# Mutating a minibinder against a bacterial thioesterase hotdog domain protein

The target was a bacterial acyl-ACP thioesterase N-terminal hotdog domain-containing protein.

Target sequence: MKALEKEITVSKSDLDDLNHVNNVVYIQWIQAIAKKHWKSLVSNEIIKNYYWVLLEHQIKYLYPALLDDKIRIKTSIEKTAGIKSSRIVEIYNKDTNKLLVTSKTIWCLINSKTNKPTRITDEIKQAFSK

Starting binder sequence: HDPIAERLVADYEEKLKAARSKLEIFDAYLEVTDLLEQNVSPEIVAAYSDRVFSLFKKYLAPFGGMSR

Here is the predicted structure of the unmutated complex.
């Protein structure tokens, strides 16, 4: 199972009025790492021919992140079957190793030319299994 | 016009009407496409594909349609 990790530092623009990272910002980080991971696993041809639609997002906010916190974000593919794939994202404080946020997303593969849901190809399944 | 396909698509539309989430809409679409492929010729599947997708889009719209 191939995972991707990314590090960021919390900036002032990430904060809400209580000086905690805005809950929407975590969702933006989750979307960004998912896109980066997808692009890292498959060819540009696959990216041109297919895209993903989000069906469901379950997110748990366990502890806040604060200004200048160093954040480690880890993502991996949990399950892939039929037309759907599920992704796990975990967000940690890098220095304390405390788990701050967990996320599970369920995605459907779409053929870019027809815009119809399509079965996940063996090539994509294989890329996700590496 | 195929009686088996008409029945499968009618059952599919009932599931779409009862759906309470995007996930249920997409599951219904997968199910009907599998059932058509298993039970009717490729020519019949092709003949119904536009109608199946049109219904999918209609019932998906209240849930926000397609989004990336």
């Amino acid at each position: 199972m191939k995972a991707l990790e990314k590090e960021i530092t919390v900036s002032k623009s990430d904060l809400d009025d209580l000086n905690h990272v805005n809950n929407v910002v975590y969702i933006q980080w989750i979307q960004a790492i998912a896109k980066k991971h997808w692009k890292s696993l498959v060819s540009n041809e696959i990216i041109k021919n297919y895209y993903w639609v989000l069906l469901e997002h379950q997110i748990k906010y366990l502890y806040p992140a604060l200004l200048d916190d160093k954040i480690r974000i880890k993502t991996s593919i949990e399950k892939t079957a039929g037309i759907k794939s599920s992704r796990i994202v975990e967000i940690y404080n890098k220095d304390t190793n405390k788990l701050l946020v967990t996320s599970k997303t369920i995605w459907c593969l779409i053929n870019s030319k027809t815009n119809k849901p399509t079965r996940i190809t063996d090539e994509i399944k294989q890329a996700f299994s590496k | 016009h195929d009686p088996i396909a008409e029945r499968l698509v009618a059952d599919y539309e009932e599931k779409l009407k009862a759906a309470r989430s995007k996930l249920e809409i997409f599951d219904a679409y997968l199910e009907v496409t599998d059932l058509l492929e298993q039970n009717v010729s490729p020519e019949i599947v092709a003949a119904y594909s536009d109608r199946v997708f049109s219904l999918f889009k209609k019932y998906l719209a209240p849930f926000g349609g397609m989004s990336r």

All structures and binding changes described here were computed predictions, not measurements.

1. Predicted binding by the Arg20Gln variant resembled that of the starting design. Neither arginine nor glutamine made a steady contact with the target from this binder loop, so the positive charge probably contributed little. The starting design remained the incumbent, the best design so far and the basis for the next mutation.

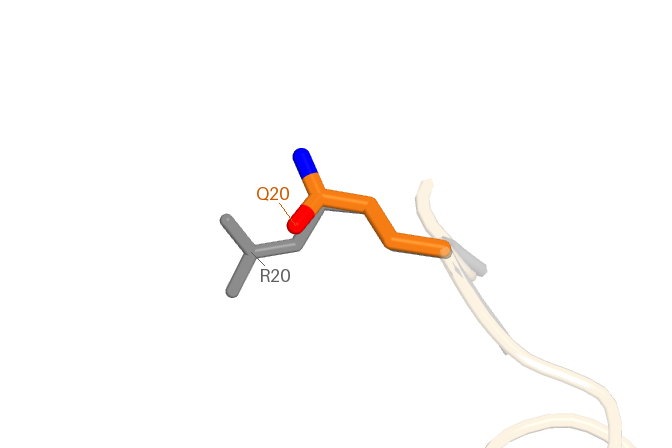
Arg20Gln, with the old side chain in gray and the new in orange; target residues, blue in close-ups, are too distant to be drawn here. Only one of the repeated predictions is pictured each time, with dashes for its possible hydrogen bonds; the text goes by what most predictions agree on, which may be fewer bonds.

2. The binder was altered by Ser49Trp, and its predicted grip on the target loosened. Ser49, in helix 3, had only grazed target Lys116. With tryptophan there, the binder could not be placed confidently on the target. The bulky indole may have been hard to accommodate at the edge of the interface.

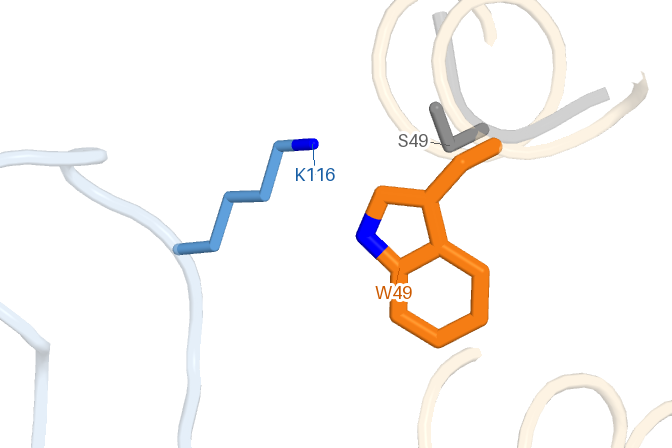
Ser49Trp beside target Lys116.

3. When edited by Tyr29Glu, the binder was expected to bind far less strongly. Tyr29, in helix 2, had rested against target Pro117, whereas the variant had no reliable bound arrangement. Aromatic rings stack well on proline, and a charged carboxylate was probably a poor substitute for that flat surface.

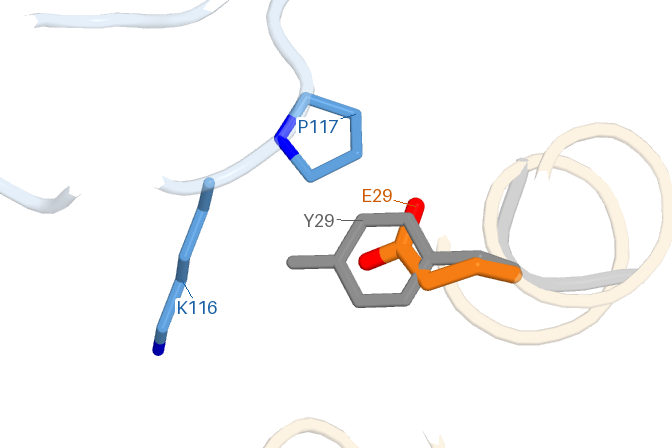
Tyr29Glu with target Lys116 and Pro117.

4. The binder was changed by Phe26Ile, which impaired computed binding. From helix 2, Phe26 had nestled among target Leu55, Ile83, Cys108 and Pro117. The variant's position on the target was uncertain. Isoleucine is also hydrophobic, so the loss suggested that this nonpolar patch needed the reach and shape of the ring.

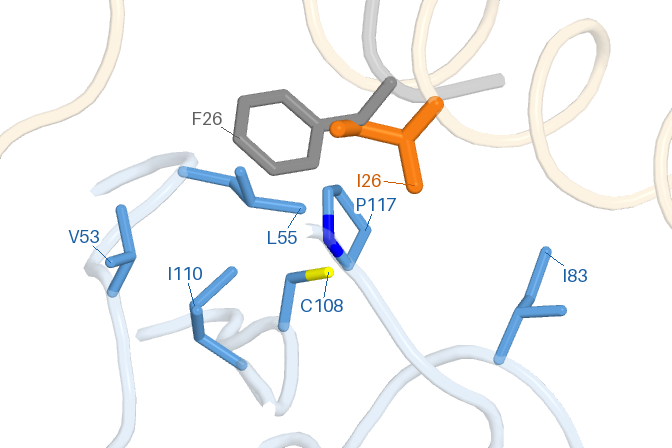
Phe26Ile among target Val53, Leu55, Ile83, Cys108, Ile110 and Pro117.

5. After Phe53Gln, modelled binding to the target was reduced. The binder's Phe53, in helix 3, had lain against target Asn115 and Lys116, and no dependable complex emerged with glutamine. Although both target residues are polar, their backbone and methylene groups offer packing surface, which a ring probably covered better than a flexible amide.

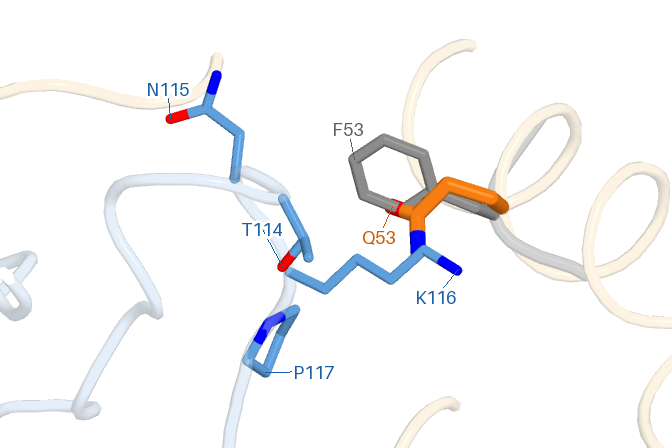
Phe53Gln alongside target Thr114, Asn115, Lys116 and Pro117.

6. Introducing Met66Tyr greatly raised predicted binding. In the binder's C-terminal loop, methionine had touched target Ile110. Tyrosine kept that contact, added packing against target Val53 and formed a hydrogen bond to the backbone of target Asn115. Elsewhere, binder Phe26 gained contact with target Val53, and binder Ser67 made a backbone-to-backbone hydrogen bond with target Leu54, although binder Lys22 lost its packing on target Leu55. A rigid ring with a polar tip may have anchored the loop beside the target strand. This variant became the incumbent.

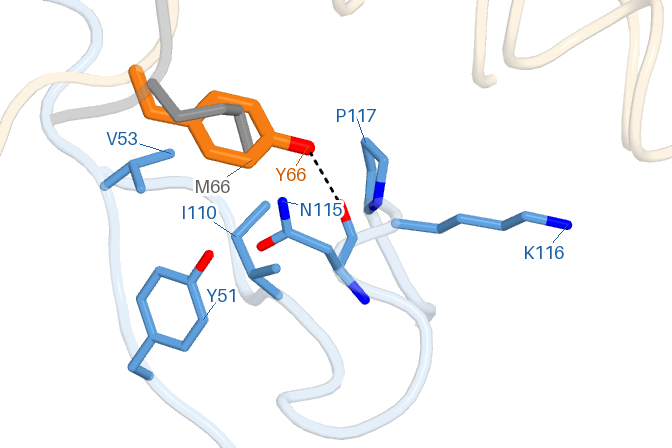
Met66Tyr with target residues including Val53, Ile110 and Asn115.

7. Predicted binding by the Leu23Phe variant trailed far behind that of the incumbent. Leu23, in helix 2, had leaned on target Lys84, and phenylalanine reached target Leu55, Glu56 and Ile106 as well. The contacts did not explain the loss, but they showed that touching more of the target need not mean a better fit.

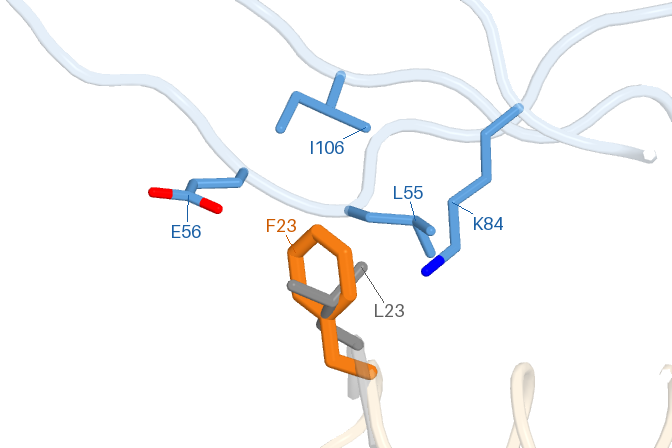
Leu23Phe with target Leu55, Glu56, Lys84 and Ile106.

8. The binder was altered by Phe53Asp, and its modelled grip loosened sharply. The ring's packing against target Asn115 and Lys116 gave way to a complex too uncertain to interpret. Aspartate could in principle pair with the lysine, but as with glutamine, losing the broad nonpolar surface appeared to matter more.

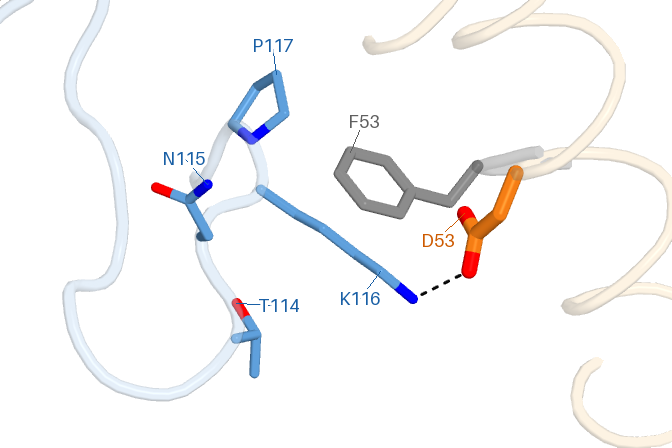
Phe53Asp beside the target segment from Thr114 to Pro117.

9. With Lys22Phe, the binder was expected to bind much less strongly. Lys22, in helix 2, had only brushed target Leu54 and Leu55, while phenylalanine packed against target Val53 and Leu55. However, binder Phe26 lost contact with target Val53 and Ile83, and binder Ser67 lost its hydrogen bond to target Leu54. The new ring probably competed for a surface that was already well used.

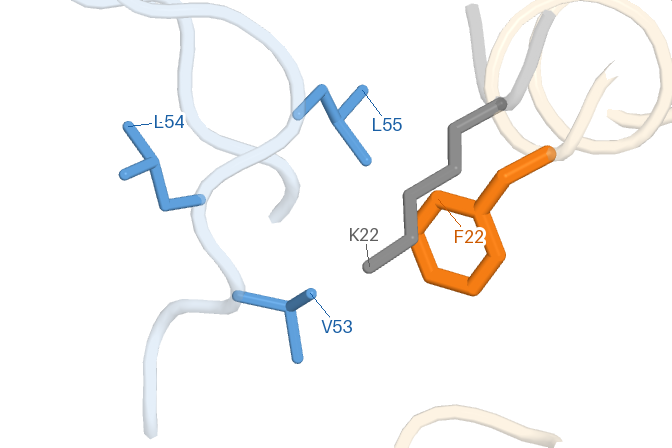
Lys22Phe with target Val53, Leu54 and Leu55.

10. The binder was changed by Arg68Phe, and a large impairment of predicted binding followed. The terminal arginine had lain against target Tyr51 and hydrogen-bonded to the backbone of target Trp52. Phenylalanine settled on target Leu54 instead. Binder Ser67 lost its backbone bond to that residue, and binder Phe26 parted from target Val53, suggesting that the ring had drawn the tail out of position.

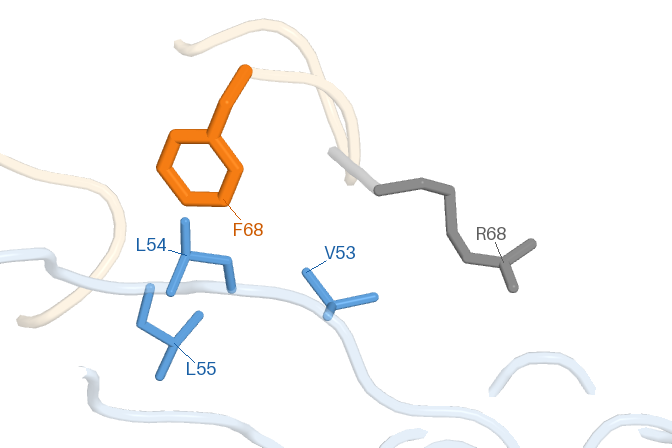
Arg68Phe near target Val53, Leu54 and Leu55, with the old binder superimposed on the new pose.

11. After Phe26Ile, now made alongside Tyr66, computed binding was greatly reduced. In this incumbent, Phe26 had touched target Val53 as well as Leu55, Ile83, Cys108 and Pro117. Isoleucine again left the binder without a trustworthy placement, so the tyrosine in the loop apparently could not compensate for losing the central ring.

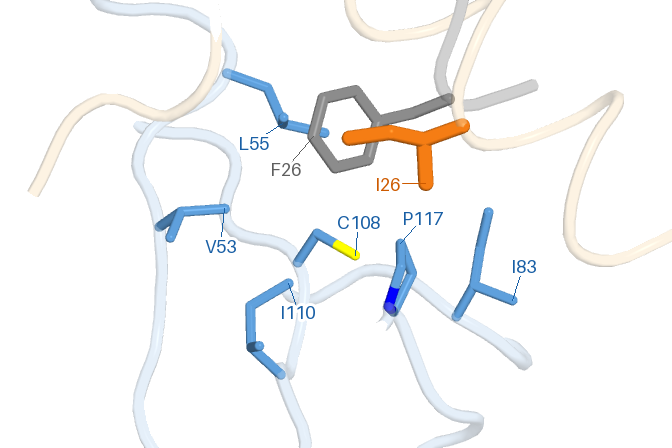
Phe26Ile in the Tyr66 binder, with target Val53, Leu55, Ile83, Cys108, Ile110 and Pro117.

12. Introducing Leu30Val lowered predicted binding. Both side chains met target Ile83 from helix 2, so the contacts alone did not account for the difference. Valine is shorter and, being branched at its beta carbon, less suited to a helix; either property may have contributed.

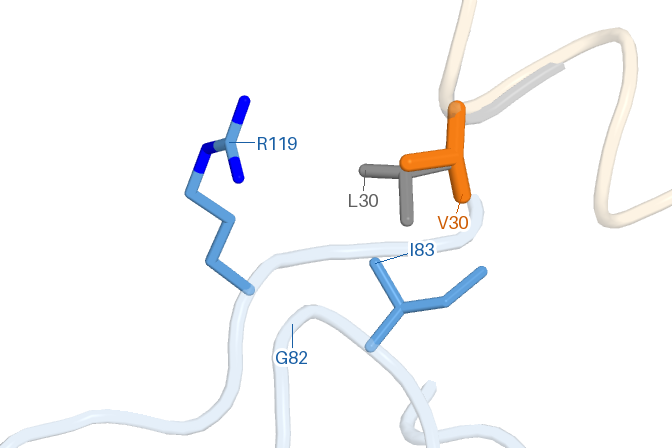
Leu30Val with target Gly82, Ile83 and Arg119.

13. Predicted binding by the Leu30Glu variant surpassed that of the incumbent. Like leucine, glutamate packed against target Ile83, but it also accepted a hydrogen bond from that residue's backbone and formed a salt bridge with target Lys84. Its methylene groups apparently preserved the packing while its carboxylate reached polar partners that neither leucine nor valine could bond with. Binder Phe26 lost its contact with target Ile83, seemingly a smaller cost. This variant, carrying Glu30 and Tyr66, became the incumbent.

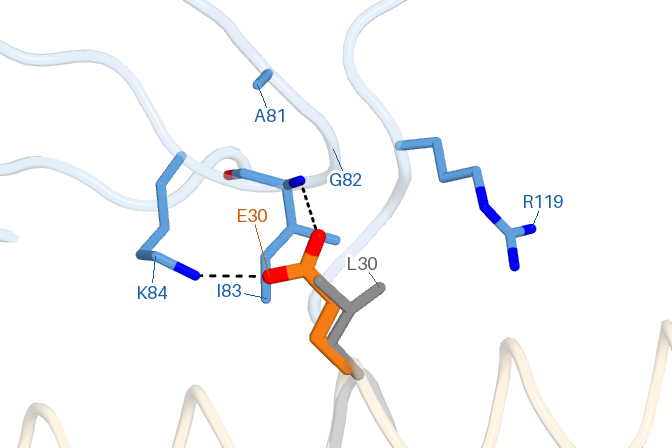
Leu30Glu with target Ala81, Gly82, Ile83, Lys84 and Arg119.

14. The binder was altered by Tyr66Ala, and its computed grip weakened. Tyrosine had touched target Val53, Ile110 and Asn115 and bonded to the Asn115 backbone, whereas alanine reached only Val53. Binder Phe26 also lost target Val53, and binder Ser67 lost its bond to target Leu54, consistent with tyrosine supporting contacts beyond its own.

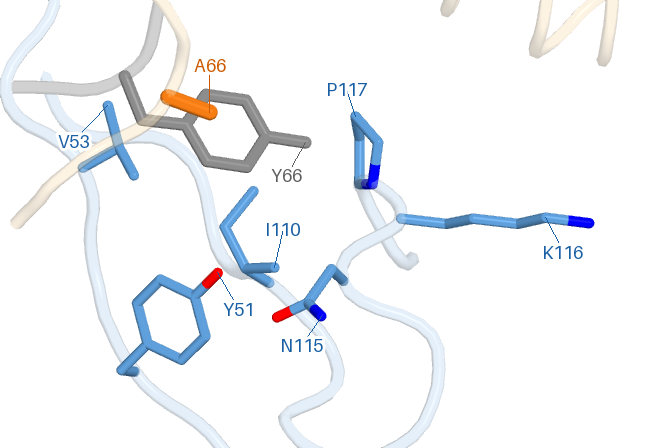
Tyr66Ala amid target residues including Val53, Ile110 and Asn115.

15. When edited by Ser49Glu, the binder was expected to bind about as strongly as before. Serine's glancing contact with target Lys116 became a salt bridge. The flexible glutamate was tolerated where tryptophan had not been, but an ion pair at the rim may barely repay the cost of shedding water. The mutation was not carried forward.

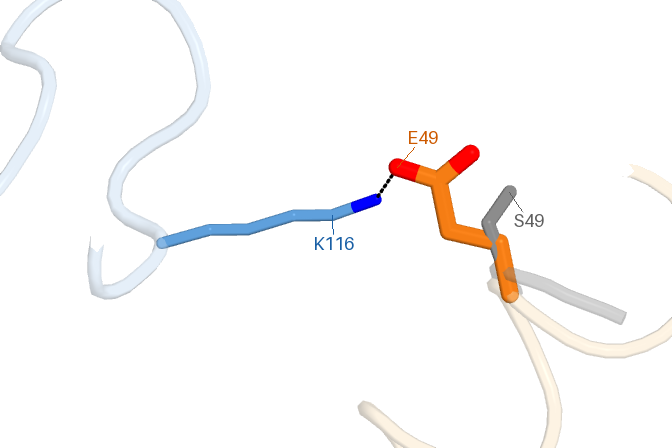
Ser49Glu beside target Lys116.

16. The binder was changed by Tyr66Leu, which impaired modelled binding. Leucine still touched target Asn115, but lacked tyrosine's hydrogen bond and its contacts with target Val53 and Ile110. Binder Lys22 and Phe53 regained packing on target Leu55 and Asn115, respectively. As with alanine, however, binder Phe26 lost target Val53 and binder Ser67 lost its bond to target Leu54. Hydrophobicity alone seemed insufficient at this position.

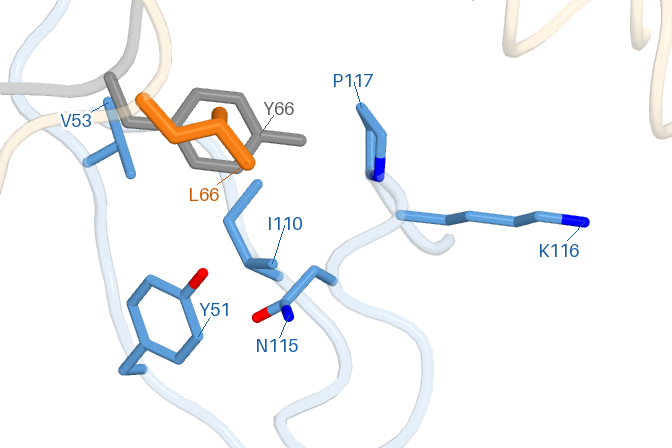
Tyr66Leu with target Tyr51, Val53, Ile110 and Asn115 to Pro117.

17. After Asp34Asn, predicted binding was essentially unchanged. The salt bridge from Asp34, in helix 2, to target Arg119 became a hydrogen bond, suggesting that a neutral polar partner sufficed here. The incumbent was retained.

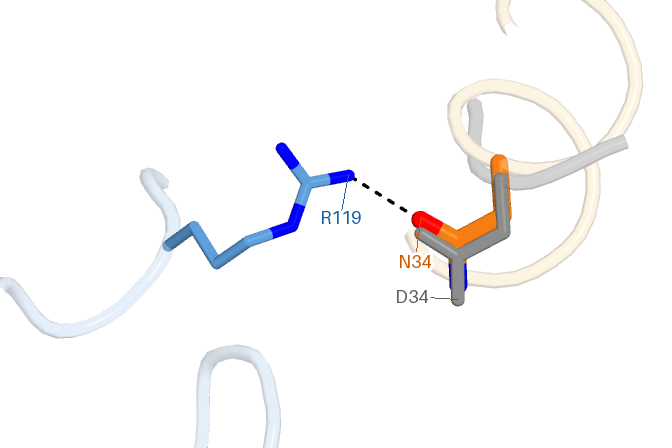
Asp34Asn beside target Arg119.

The best design overall combined Met66Tyr and Leu30Glu. It had a confidently modelled interface and was predicted to bind far better than the starting design.

Final binder sequence: HDPIAERLVADYEEKLKAARSKLEIFDAYEEVTDLLEQNVSPEIVAAYSDRVFSLFKKYLAPFGGYSR

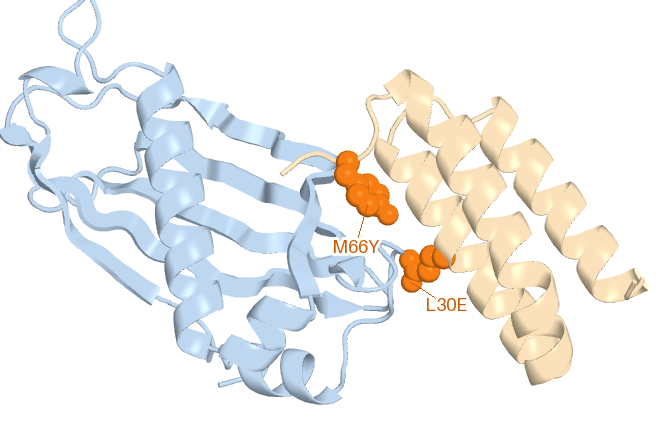
The final complex, with the target in pale blue, the binder in pale orange and the side chains that differ from the start as orange spheres.

Against this target, the predictions favored an interface carried by aromatic side chains. Binder position 26 preferred phenylalanine against target Val53, Leu55, Cys108 and Pro117. Binder Tyr29 and Phe53 covered target Pro117 and Lys116, respectively. At binder position 66, tyrosine did better than methionine, leucine or alanine, combining packing with a hydrogen bond to the backbone of target Asn115.

Beside these rings, the predictions favored glutamate at binder position 30, where it engaged both the backbone of target Ile83 and the charge of target Lys84. Binder position 34 accepted either aspartate or asparagine opposite target Arg119. Binder Asp27, Glu37 and Phe56 also met target Lys84, Arg119 and Pro117, respectively, although their importance was not tested.

The predictions disfavored replacing the binder's ring at position 26 with isoleucine, or those at 29 and 53 with smaller polar side chains. They also disfavored new rings at binder positions 22, 23, 49 and 68, and valine at 30. Finally, they favored keeping the binder's tail against the target strand: every variant that lost the backbone bond between binder Ser67 and target Leu54 was predicted to bind less well, although other contacts always changed with it.